# Editing a minibinder against a Drosophila laminin G-like domain

The starting design was a 76-residue minibinder set against a laminin G-like domain of laminin subunit alpha from Drosophila melanogaster. Every structure and binding outcome here came from computation rather than experiment.

Target: VTGLRFKGNGYVQLNATSNLKSRSSIQFSFKADKDTSNGLLFFYGRDKHYMSIEMIDGAIFFNISLGEGGGVQSGSQDRYNDNQWHKVQAERENRNGLLKVDDIVISRTNAPLEADLELPKLRRLYFGGHPRRLNTSISLQPNFDGCIDNVVINQGVVDLTEYVTGGGVEEGC

Starting design: GSIIFLPDLIKQVENAKIPTKLYRAKKDGEPVLLVVVYETEDRVKIFVYKWVEGDLYRGVEIMRMSREHAEEQFGV

The predicted pose of the binder on its target:
Amino acid sequence: VTGLRFKGNGYVQLNATSNLKSRSSIQFSFKADKDTSNGLLFFYGRDKHYMSIEMIDGAIFFNISLGEGGGVQSGSQDRYNDNQWHKVQAERENRNGLLKVDDIVISRTNAPLEADLELPKLRRLYFGGHPRRLNTSISLQPNFDGCIDNVVINQGVVDLTEYVTGGGVEEGC
Amino acid sequence: GSIIFLPDLIKQVENAKIPTKLYRAKKDGEPVLLVVVYETEDRVKIFVYKWVEGDLYRGVEIMRMSREHAEEQFGV
């Protein structure tokens, strides 16, 4: 199995090739050991319009913010920093979110406001971290220390090794 | 994993003196216990527990949202 290893101080940025305005399907696998409790796994958006997937105290959360009204963060109470591969599936249809881990439904929630995700001018996907502090509705976690692989966004396979900008990663897990 | 058991959560919020309310509710068609922790004037953290047996509850989900949104969604 191949993937990118993020060292806790890095990230990769890719250009989004699909429209994530009203519907989003984000899938990937990750692996982290017990020393990794917190980390930003995925981020797309800017300011009050974003989606993110994060590890918080070993648990996996899906965050949705669609403008005014703030965001919603929802996730597991179970922890997944057990040095095993886990599959994440995060689905959004308008304000409605669904998070699965290892094919088990973890959360069904909705964001405030019926709205589309307003697309940023530069439609950049971030994995494993973000280069700047962001003024988001919910504070983002630090850069991830662990592995991410098997990325699929809206049924398009994403090869993280073909990132446009980034660093602090190694090929292979 | 490390699941937060209901008695431990109650002890934590009591020790921290954080305003907290418990609600019986339904979520996705199933009965749940919501532990609503009022973190700030604007934000709440909601722990979702499902009954297992006797006095035992299993924590399944955590949500964070605005107070206004929580009131709209759960009546809390």

The binder's fifth strand paired with a target strand, Ile62 and Arg64 making backbone hydrogen bonds to target Gly75 and Gln73. The binder's second helix met target Asn110 and Pro112, while binder Arg58 formed a salt bridge with target Asp78. Each design was compared with the parent, the best design so far.

## E61H

Binder Glu61, in strand 5, packed on and hydrogen-bonded to target Ser107, and its backbone bonded to target Gln77. Where E61H was made, predicted affinity slipped. His61 kept the backbone bond and packed on target Ile106 and Ser107, but its side chain bonded to the Ile106 backbone instead. Binder Gly1 gained a bond to target Asp78. The ring probably suited the serine hydroxyl less well than a flexible carboxylate did.

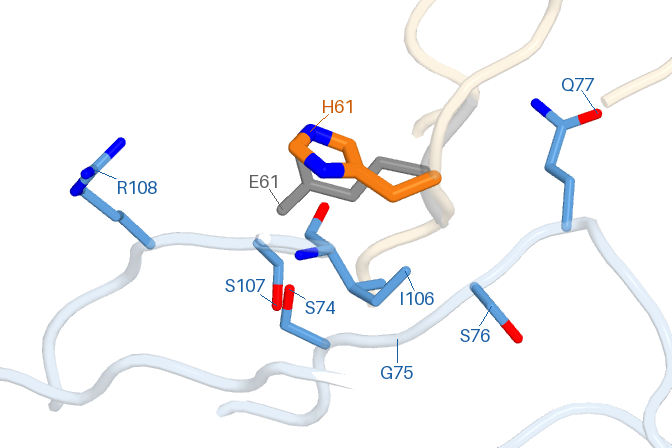
E61H near target Gln77, Ile106 and Ser107, with the old side chain gray, the new one orange and target residues blue. These views use one predicted model apiece and draw its polar contacts as dashes; the description keeps to bonds found in a majority of the models.

## I3F

Binder Ile3, in strand 1, rested against target Asp78. After I3F, predicted affinity held, and the parent stayed. Phe3 had no lasting target contact, while binder Gly1 bonded to Asp78. A hydrocarbon touching an acidic residue may have been worth little.

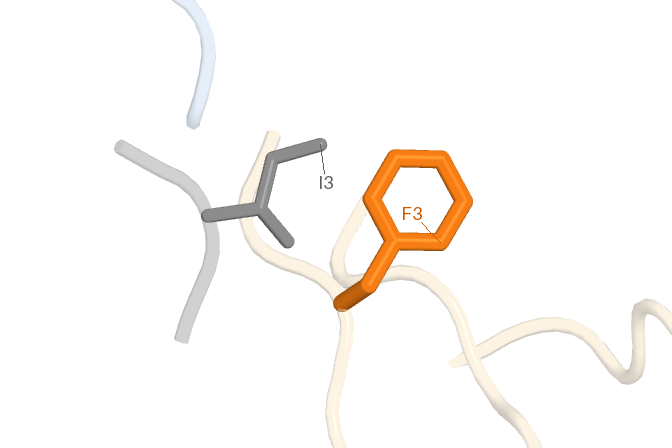
I3F, with the old binder laid onto the new pose and no target residue near enough to draw.

## F47D, Y49F and E61Q

Binder Phe47 and Tyr49, in strand 4, grazed target Gln77, and Glu61 engaged target Gln77 and Ser107. Introducing F47D, Y49F and E61Q gave much looser predicted binding. No reliable pose emerged, and the blame could not be divided among the edits.

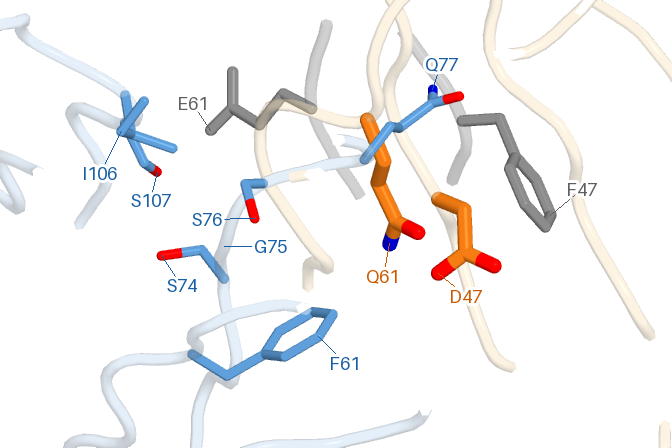
E61Q and F47D laid onto the earlier pose, near target Phe61, Gln77 and Ser107.

## S2A, K27N and R64D

Binder Ser2 brushed target Gln77 and Arg79, Lys27 bonded to the backbone of target Arg108, and Arg64 bonded to and packed on target Gln73. Against the target, the S2A, K27N and R64D variant was predicted to perform far worse than the parent. Its placement was uncertain. Shortening the side chains at 27 and 64 may have broken their hydrogen bonds, though this design isolated neither.

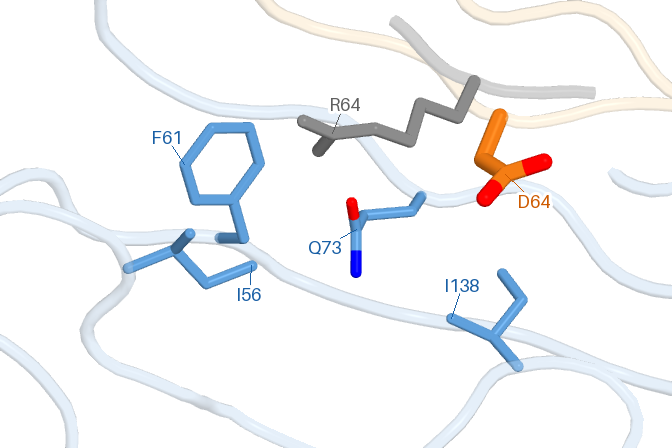
R64D laid onto the earlier pose, near target Ile56, Phe61, Gln73 and Ile138.

## K26E

Binder Lys26, in strand 2, had no steady hold on the target. With K26E, predicted affinity climbed, and this design became the parent. Glu26 made no steady contact either. The charge reversal may have acted at a distance, but the contacts offered no explanation.

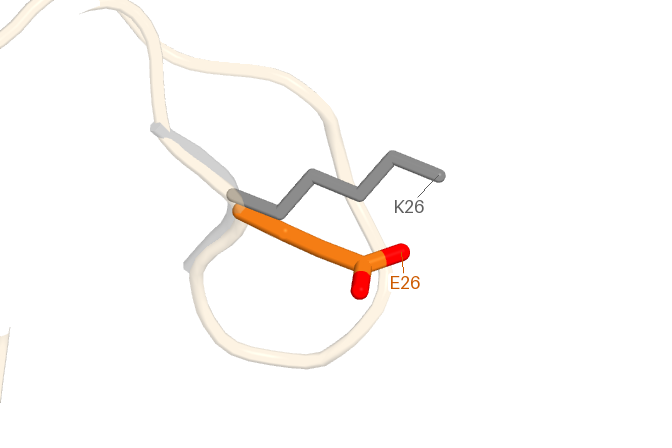
K26E, with no target residue close enough to show.

## R64D

Binder Arg64 held target Gln73 through both backbone and side chain. As a result of R64D alone, predicted affinity decreased sharply, leaving no trustworthy pose. Aspartate is short and a poor strand former, so it plausibly lost the side-chain bond and unsettled the pairing.

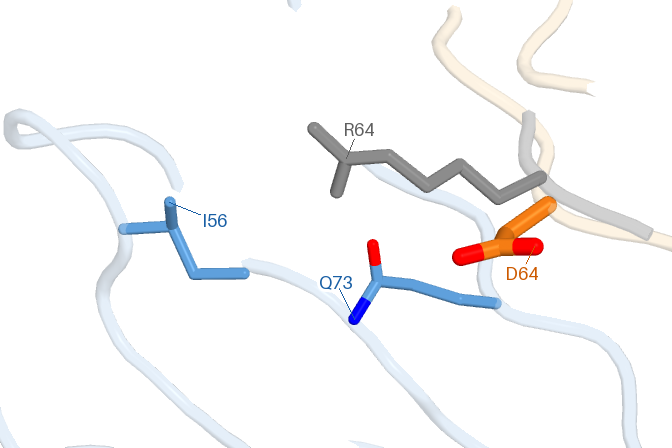
R64D laid onto the earlier pose, beside target Ile56 and Gln73.

## E41K

Binder Glu41 sat in a loop without lasting target contact. Introducing E41K gave far looser predicted binding. The binder could not be placed with confidence, and no direct contact accounted for the loss.

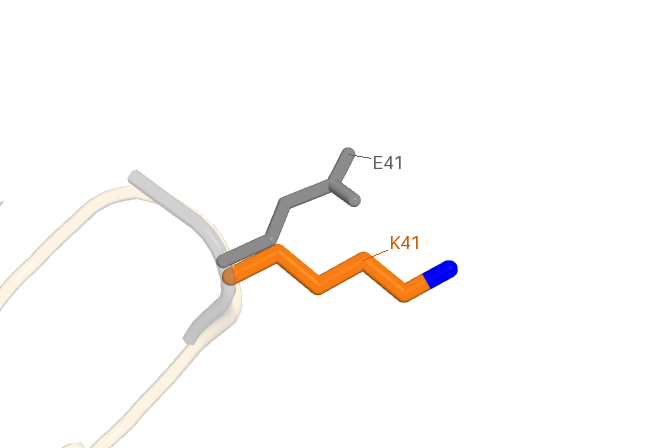
E41K laid onto the earlier pose, with no target residue in drawing range.

## E61Y

Binder Glu61 still bonded to target Ser107 and, by its backbone, to Gln77. The E61Y variant was predicted to perform far worse than the parent. Tyr61 kept the backbone bond and packed on target Ile106 and Ser107, but lost the serine hydrogen bond. As with histidine, extra packing apparently could not replace it.

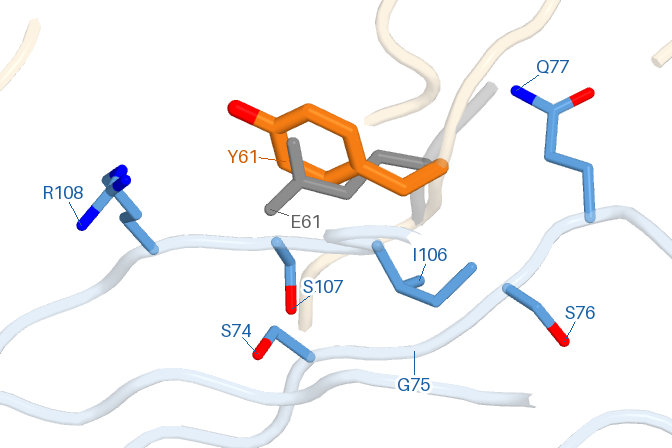
E61Y beside target Gln77, Ile106 and Ser107.

## M63A

Binder Met63, midway along strand 5, packed on target Ser74. Where M63A was made, predicted affinity fell steeply, and no dependable pose remained. A methyl group probably could not fill the space methionine had occupied beside the paired strands.

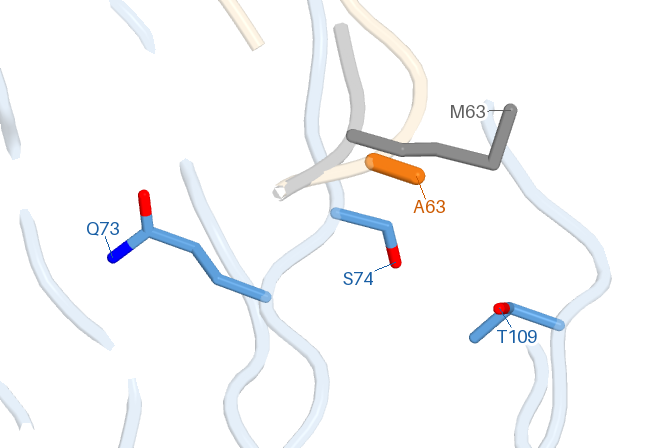
M63A laid onto the earlier pose, near target Gln73, Ser74 and Thr109.

## S2E, E41K and W51P

Binder Ser2 lightly touched target Gln77 and Arg79, while Glu41 and strand 4's Trp51 had no steady target partners. As a result of S2E, E41K and W51P, predicted affinity increased, and all three passed into the new parent. None of the new residues made a lasting contact, so the gain went unexplained. E41K had been damaging alone, which suggested that its effect depended on the accompanying edits.

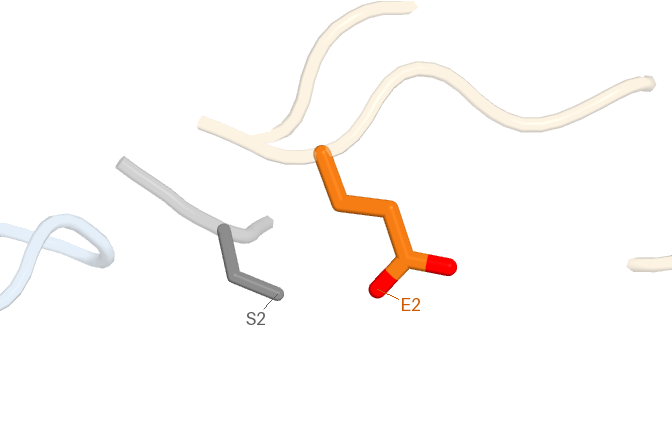
S2E, with the old binder laid onto the new pose and no target residue near enough to show.

## Q73P

The binder's own Gln73, in helix 2, hydrogen-bonded to target Asn110. Introducing Q73P gave much looser predicted binding. Pro73 lost that bond, and binder Met65 lost its packing on target Val72. Proline lacks both a polar side chain and a backbone NH, so it may also have distorted the helix.

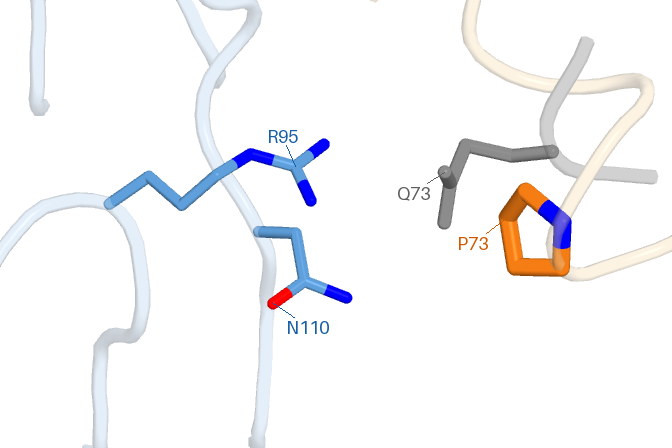
Q73P near target Arg95 and Asn110.

## R64Y

Binder Arg64 packed on target Gln73 and bonded to it through backbone and side chain. The R64Y variant was predicted to perform worse than the parent. Tyr64 preserved the backbone pairing and packed on target Phe61 and Gln73, but lost the side-chain bond. Tyrosine's bulk and strand preference may explain why it cost less than aspartate had.

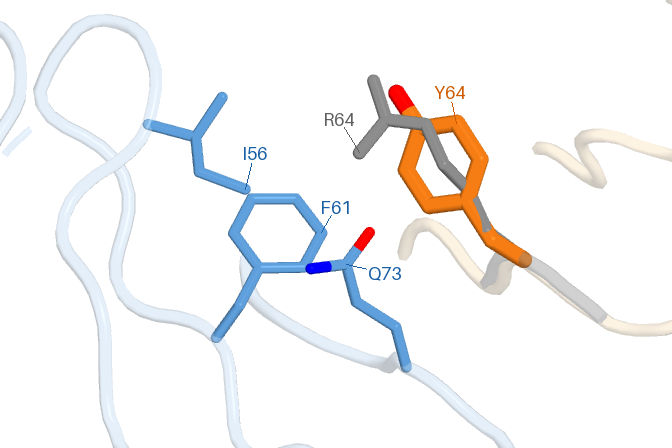
R64Y beside target Ile56, Phe61 and Gln73.

## I18K

Binder Ile18 lay in a loop with no steady target contact. With I18K, predicted affinity was preserved, and the parent was retained. Lys18 also stayed clear of the target, which probably explained the tolerance.

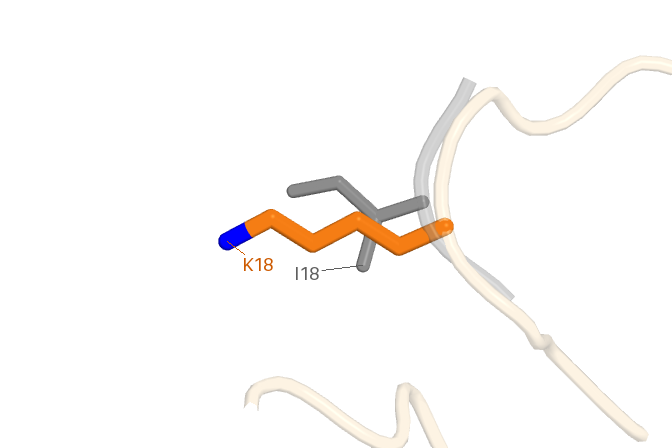
I18K, with no target residue close enough to draw.

## F47N

Binder Phe47 only skimmed target Gln77. As a result of F47N, predicted affinity increased, making this design the parent. Asn47 had no steady contact, but the backbone of binder Glu2 now bonded to Gln77, while that of Glu61 let go. Removing the ring may have let Gln77 settle against strand 1.

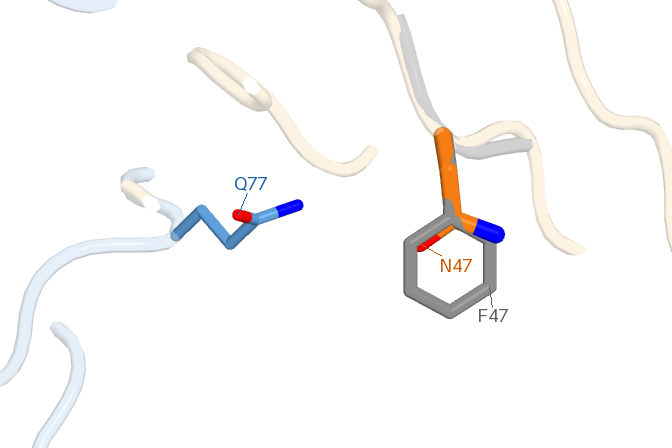
F47N beside target Gln77.

## G1M, E61G and H69V

The backbone of binder Gly1 bonded to target Asp78, Glu61 held target Ser107, and helix 2's His69 bonded to target Asn110 and packed on Pro112. Introducing G1M, E61G and H69V gave far looser predicted binding.

Met1 kept its bond and Val69 still touched Pro112, but the Ser107 and Asn110 bonds from positions 61 and 69 vanished. Target Gln77 traded Glu2 for the Gly61 backbone. Binder Asp28 gained a salt bridge with target Arg108, and binder Gln73 shifted its bond to the Asn110 backbone and packed there. The lost polar side chains were a likely cost, though neither edit was isolated.

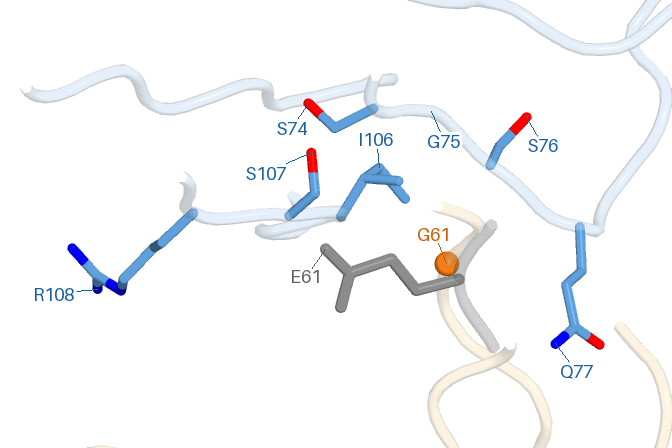
E61G near target Gln77, Ile106 and Ser107.

## G1M

Binder Gly1, at the start of strand 1, bonded through its backbone to target Asp78. The G1M variant was predicted to perform worse than the parent, though less severely than the triple edit. Met1 hardly reached Asp78, and target Gln77 switched from the backbone of binder Glu2 to that of Glu61. A side chain here may have displaced the terminus.

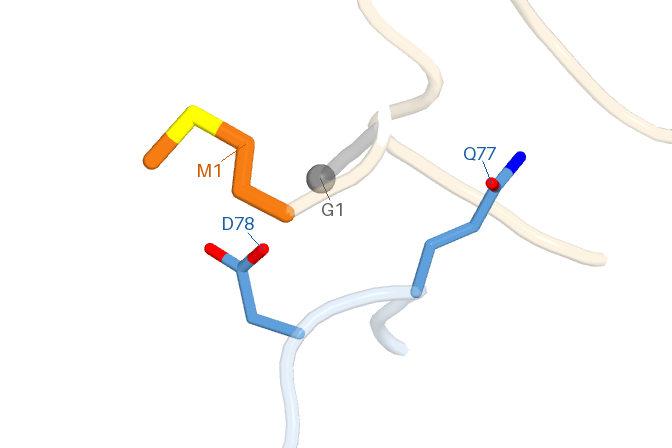
G1M beside target Gln77 and Asp78.

## G1R

The parent's Gly1 again supplied the backbone bond to target Asp78. Where G1R was made, predicted affinity slipped. Arg1 kept that bond but formed no salt bridge, and target Gln77 again left binder Glu2 for Glu61. This shift, shared with methionine, suggested that glycine's smallness or flexibility helped position Glu2.

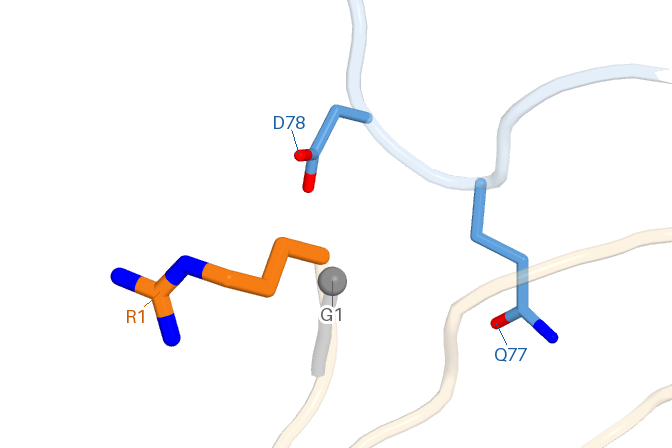
G1R beside target Gln77 and Asp78.

## The final design and what the target favored

The best design was the one produced by F47N, carrying S2E, K26E, E41K, F47N and W51P. Its modelled interface was confident, and it was predicted to bind far better than the start.

Final design: GEIIFLPDLIKQVENAKIPTKLYRAEKDGEPVLLVVVYETKDRVKINVYKPVEGDLYRGVEIMRMSREHAEEQFGV

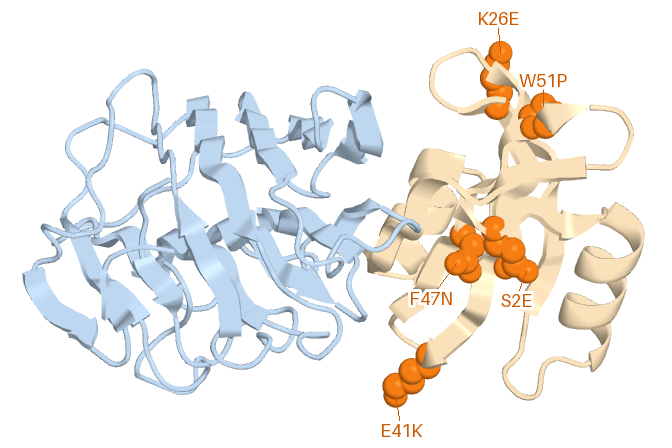
The final complex, with the target pale blue, the binder pale orange and side chains that differ from the start as orange spheres.

The predictions favored a binder strand paired with target Gln73 through Gly75. Along it, Glu61 offered a flexible acceptor to target Ser107, Met63 a long nonpolar side chain to Ser74 and Thr109, and Arg64 a long donor to Gln73. Binder Ile62 packed on target Phe61 and Gln77, and Met65 on Val72, though neither was varied.

On the flanks, the predictions favored polar His69 and Gln73 in the binder's helix facing target Asn110, and glycine at position 1, with the terminal backbone meeting target Gln77 and Asp78. Binder Lys27 and Asp28 stayed against target Arg108. Asparagine was preferred to phenylalanine at binder position 47, and glutamate to lysine at 26.

The predictions argued against rings at binder position 61, alanine at 63, aspartate or tyrosine at 64, proline at 73, long side chains at 1, and E41K on its own. Every computed gain came from outside the paired strand, so the favored course was to preserve that strand's chemistry and vary its surroundings.